Mutating a minibinder against an MGH1-like glycoside hydrolase domain

The starting design is a 68-residue minibinder that lays two helices against the mannosylglycerate hydrolase MGH1-like glycoside hydrolase domain-containing protein of a Candidatus Saccharibacteria bacterium.

Target: MTHHLIKVPTVATLLPLYAGTIDKERAEKLVKLLENQHAFGPAYPAPSVPTNSFWFRPKLYWQGPTWVNINWLIIEGLKQYGFKKHAEALTESTLEMVKKSGCYEYFDPLTGEPAGAANFSWTAALVIDLLKSAKSSR

Starting design: MTERERTLEATRELARAVIRKLRRHYDRRIAGLPGSDHRGARIDRETFAGMEKSLRELFQPTLDLVAQ

Backbone model:
Amino acid sequence: MTHHLIKVPTVATLLPLYAGTIDKERAEKLVKLLENQHAFGPAYPAPSVPTNSFWFRPKLYWQGPTWVNINWLIIEGLKQYGFKKHAEALTESTLEMVKKSGCYEYFDPLTGEPAGAANFSWTAALVIDLLKSAKSSR
Amino acid sequence: MTERERTLEATRELARAVIRKLRRHYDRRIAGLPGSDHRGARIDRETFAGMEKSLRELFQPTLDLVAQ
């Protein structure tokens, strides 16, 4: 059990994009993981655990679901490194989940279906910020 | 340094860098800086606190394993 936790990457793998501590070459490698539907790029990215992982559970808290607060961090990181199209795509999929189902705590990365707590204030605040940023990008 | 120790140190460094930047982001959004575009949404203190909690939960399994 313990060794499996060490060997299973989580969505924290993408957070060097937000931190800004890596060079462009490493940032490009992380973007490729976000493009890969069998890793961090399913229909509603970014799953908290890669979709091809044995441990992936699409509605289980940090073990698969997509979290809007983590997506907000990834989107900021993508913008920081100049990956504008990827930032726009992730913003669009994030907003679609919320438009479809409401402001939930987290979402199934394969279907966009909600899970966790309903009427989640963190999601609402971050959605408003994303909507304002998307208008500015246009 | 062993691979385990390198992983732990890298994870700690990443967590610190992410949280430090998040706090700077929060401070700038709250401040409504002069000469900046004020039309951006304000992200409230509770939401930023929630993001820090989420980050700690996301990083904590790796930190716990190294402590064994």

Helix 1 runs past target P16 and Y18, with binder R29 forming a salt bridge to target D129. Helix 2 covers a largely hydrophobic surface that includes target W62, W72, L73 and L126. All structures and outcomes here are a model's estimates, not measurements. Each round mutates the parent, the best design so far.

1. Problem: Is H25->V in helix 1 predicted to be tolerated without loss of affinity? Solution: Yes, with affinity about unchanged. Histidine hydrogen-bonds to target Y18 and lies against target W72 and E76, while valine only grazes Y18. Those histidine contacts appear dispensable.

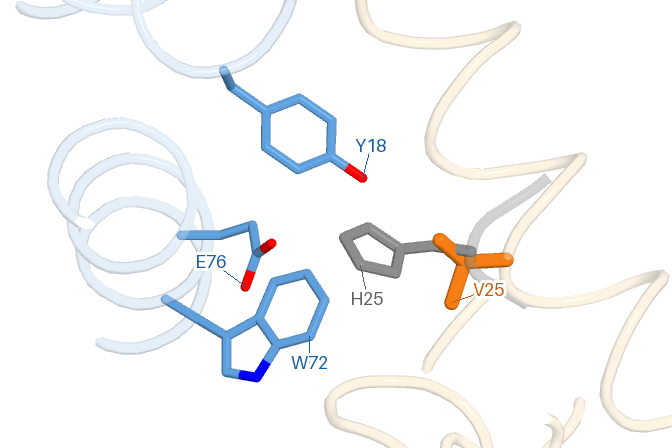
H25->V beside target Y18, W72 and E76, with the old side chain gray, the new one orange and target residues blue. Throughout, dashed lines are the polar contacts of just the one model drawn; the text counts only contacts that most of the models share.

2. Problem: Could G40->Y in helix 2 boost binding? Solution: No, predicted binding stays level. Glycine just brushes target K132, whereas tyrosine rests against target W72. The added aromatic contact brings no clear benefit.

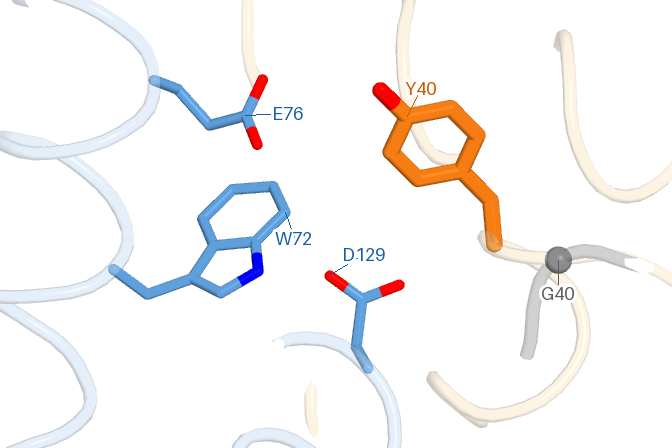
G40->Y near target W72, E76 and D129, with the old binder laid onto the new pose.

3. Problem: Can the L55->R variant, altered in helix 2, out-bind the parent? Solution: No, it is predicted to fall far short. Leucine sits against target L73, and with arginine the model cannot place the binder reliably. A long, charged side chain probably fits poorly in this hydrophobic spot.

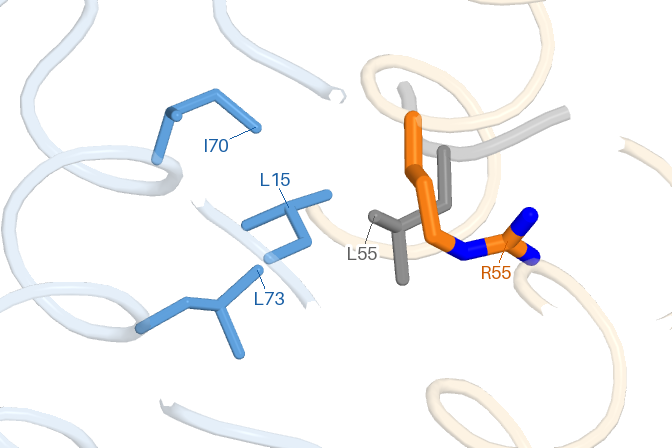
L55->R with target L15, I70 and L73.

4. Problem: Does the binder bind better with L65->F, late in helix 2? Solution: No, about the same in the model. Leucine contacts target L5, and phenylalanine contacts target K7 instead. The larger side chain seems simply to trade one neighbour for another.

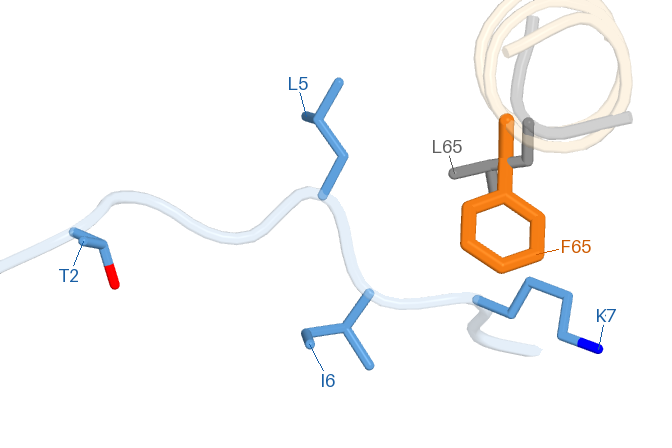
L65->F beside target L5, I6 and K7.

5. Problem: Is A41->F in helix 2 an upgrade for binding? Solution: No, it is a predicted sideways move. Alanine nestles against target D129 and K132, while the ring only skims target A125. The extra bulk apparently finds no pocket to fill.

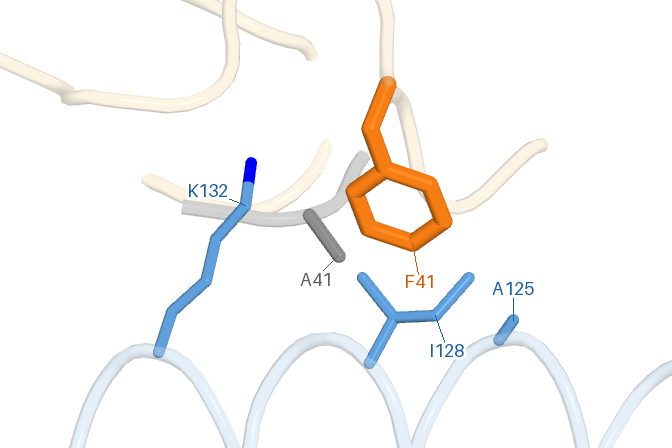
A41->F near target A125, I128 and K132, with the old binder laid onto the new pose.

6. Problem: Is P61->F in helix 2 tolerated without loss of affinity? Solution: Yes, and predicted affinity even improves greatly. Proline makes no lasting contact, but phenylalanine settles against target T10, W62 and Q63. Binder T62 now meets target V8 and hydrogen-bonds to target T10, and binder L14 reaches target I6, although binder L58 leaves target A12. The ring probably fills unused surface, and removing proline may also steady the helix. This variant becomes the parent.

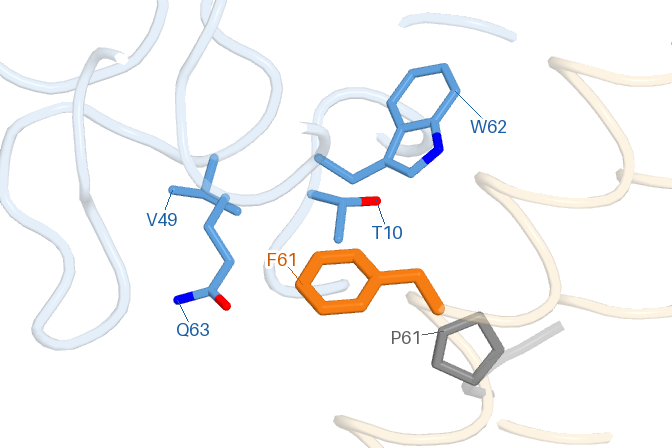
P61->F among target T10, V49, W62 and Q63.

7. Problem: Could A10->E in helix 1 strengthen binding? Solution: No, binding is expected to hold level. Alanine grazes target I6, and glutamate grazes both that residue and target T2. The charge gains no partner, which may explain the indifference.

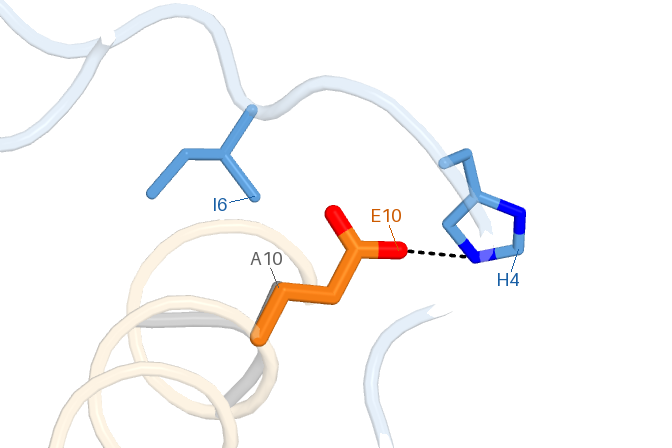
A10->E near target H4 and I6.

8. Problem: Can T11->I in helix 1 beat the parent? Solution: No, the prediction is a tie. Threonine lightly touches target I6 and V8. Isoleucine sits more firmly on V8, but binder V66 loses its contact with that same residue, so the changes may cancel.

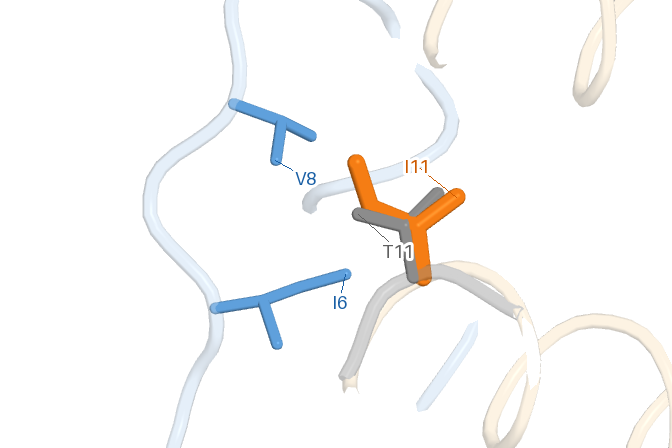
T11->I beside target I6 and V8.

9. Problem: Does the binder hold the target better with T62->S in helix 2? Solution: No, computed binding is about the same. Serine gives up threonine's packing against target V8 and T10 but keeps the hydrogen bond to T10. Gains elsewhere, including binder T11 against target V8, may cover for the missing methyl group.

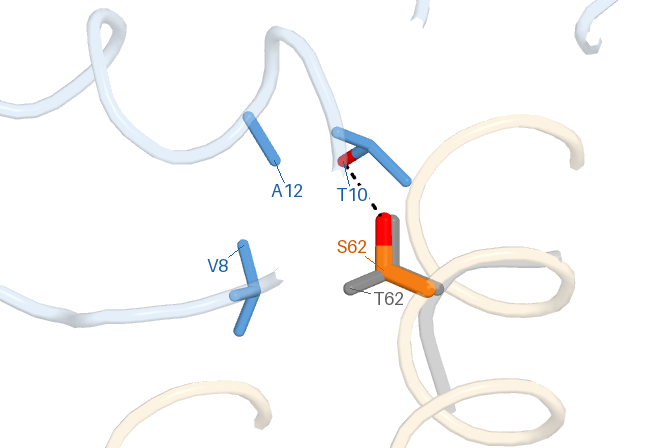
T62->S with target V8, T10 and A12.

10. Problem: Is T62->L an upgrade over the parent? Solution: No, it is a predicted downgrade. Leucine keeps the contact with target V8 but has no hydroxyl to bond with target T10. Binder L65 also loses target P9, while binder L58 regains target A12. Since serine is tolerated, the likely cause is the lost hydrogen bond, the added bulk, or both.

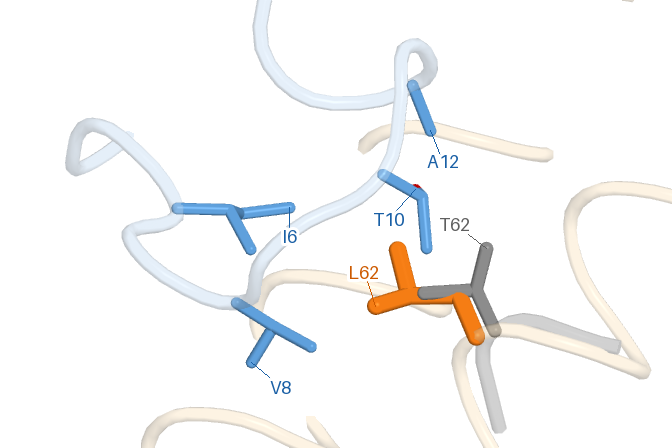
T62->L with target I6, V8, T10 and A12.

11. Problem: Is G40->Q in helix 2 tolerated without loss of affinity? Solution: Yes, and modelled affinity even improves. Neither residue makes a stable target contact in this parent. Elsewhere, binder L22, M51 and L58 gain contacts with target W72, N69 and I70, respectively. Binder H25 loses its hydrogen bond to target Y18, and binder I43 leaves target W72 and D129. These shifts do not clearly explain the gain. Glutamine may stabilize the helix, though tyrosine here did not help the earlier parent. This variant is the new parent.

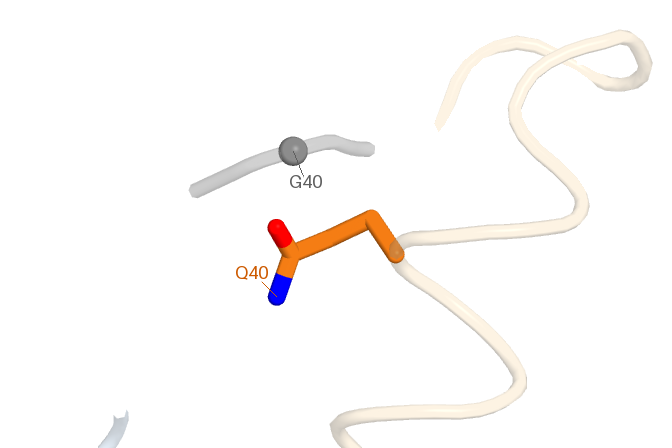
G40->Q, with the old binder laid onto the new pose and no target residue close enough to draw.

12. Problem: Could M51->Q in helix 2 boost binding? Solution: No, it likely stays level in the model. Methionine touches target N69, W72, L73 and L126. Glutamine loses W72 and L73 but adds a hydrogen bond to the backbone of N69, which plausibly offsets the lost hydrophobic contact.

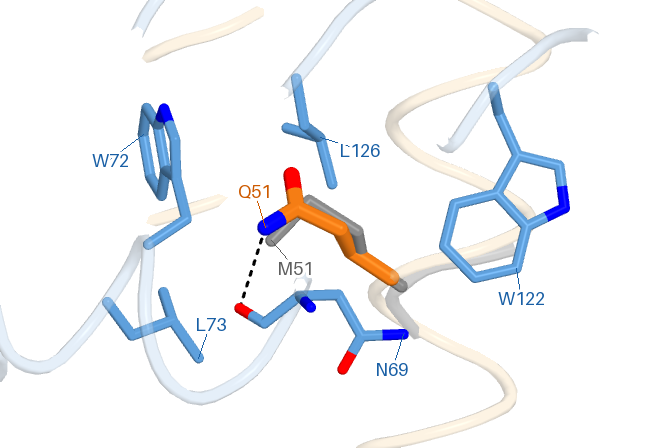
M51->Q among target N69, W72, L73, W122 and L126.

13. Problem: Can the E46->Q variant, altered in helix 2, out-bind the parent? Solution: No, it is expected to tie. Glutamate skims target W122, and glutamine skims target S121 as well. Charge seems to matter little at this edge.

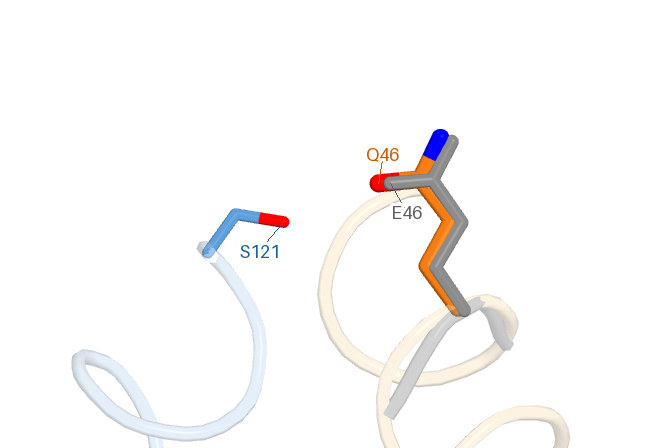
E46->Q near target S121.

14. Problem: Does the binder bind better with E13->V in helix 1? Solution: No, predicted binding is much the same. Glutamate only brushes target T2, while valine lies against target M1 and T2. Chain ends are often mobile, so contact there may be worth little.

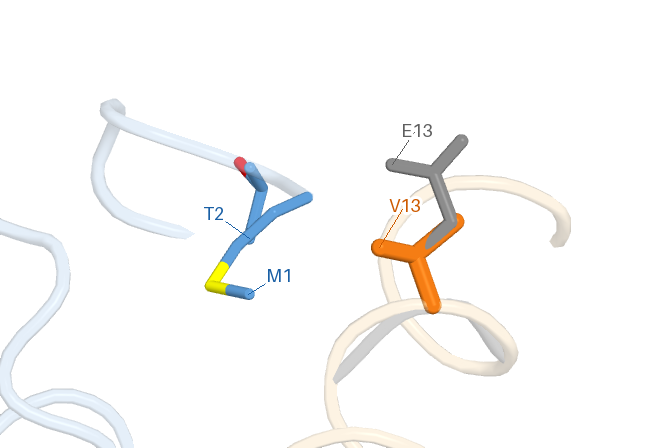
E13->V beside target M1 and T2.

15. Problem: Is A17->R in helix 1 an upgrade? Solution: No, the model shows a sideways move. Alanine grazes target A19, and the longer arginine reaches target T21. It forms no salt bridge, and the new contact seems to add little.

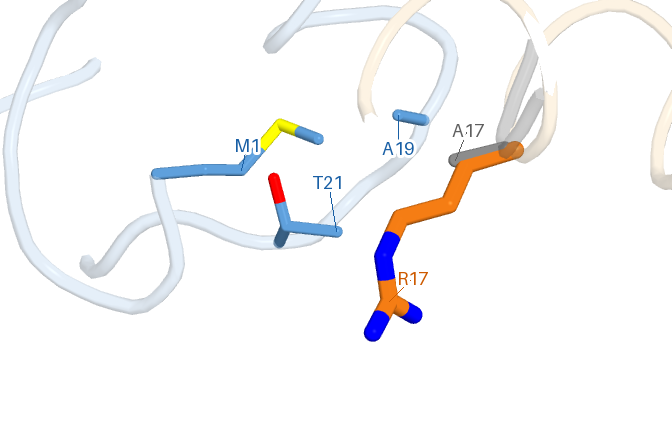
A17->R near target M1, A19 and T21.

16. Problem: Is E13->D in helix 1 tolerated without loss of affinity? Solution: Yes, predicted affinity is essentially unchanged. The shorter aspartate gives up glutamate's faint contact with target T2. Together with the valine result, this suggests that the position contributes little.

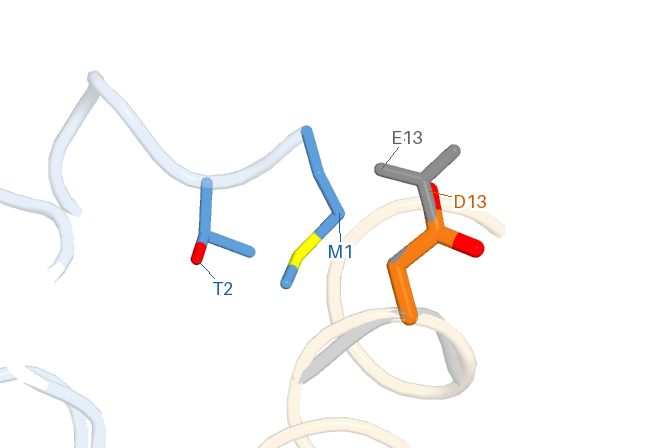
E13->D near target M1 and T2.

The best design overall carries P61->F and G40->Q. It is predicted to bind far better than the start, with a confidently modelled interface.

Final design: MTERERTLEATRELARAVIRKLRRHYDRRIAGLPGSDHRQARIDRETFAGMEKSLRELFQFTLDLVAQ

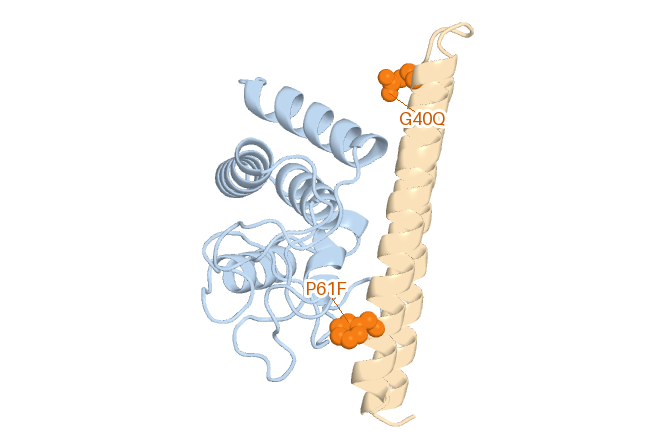
The whole final complex, with the target pale blue, the binder pale orange and side chains that differ from the start as orange spheres.

The predictions favor a binder anchored by helix 2, with a hydrophobic side chain at position 55 against target L73 and an aromatic ring at 61 against target T10, W62 and Q63. Binder position 62 suits threonine or serine, small residues that hydrogen-bond to target T10. Position 51 accepts methionine or glutamine, and glutamine beats glycine at 40, apparently indirectly.

Other modelled contacts are untested by mutation. Binder L14, V18 and L22 line target P16, Y18 and W72, and binder L58 and F59 cover target V11, A12, L15 and I70. Polar links join binder K21 to target Y18 and Q80, binder R29 to target D129, binder S54 to target N69, and binder E57 to target Y61 and W62.

The predictions argue against arginine at binder position 55, proline at 61 and leucine at 62, and they give little reward for extra contact along the edges, such as at the target's N-terminus.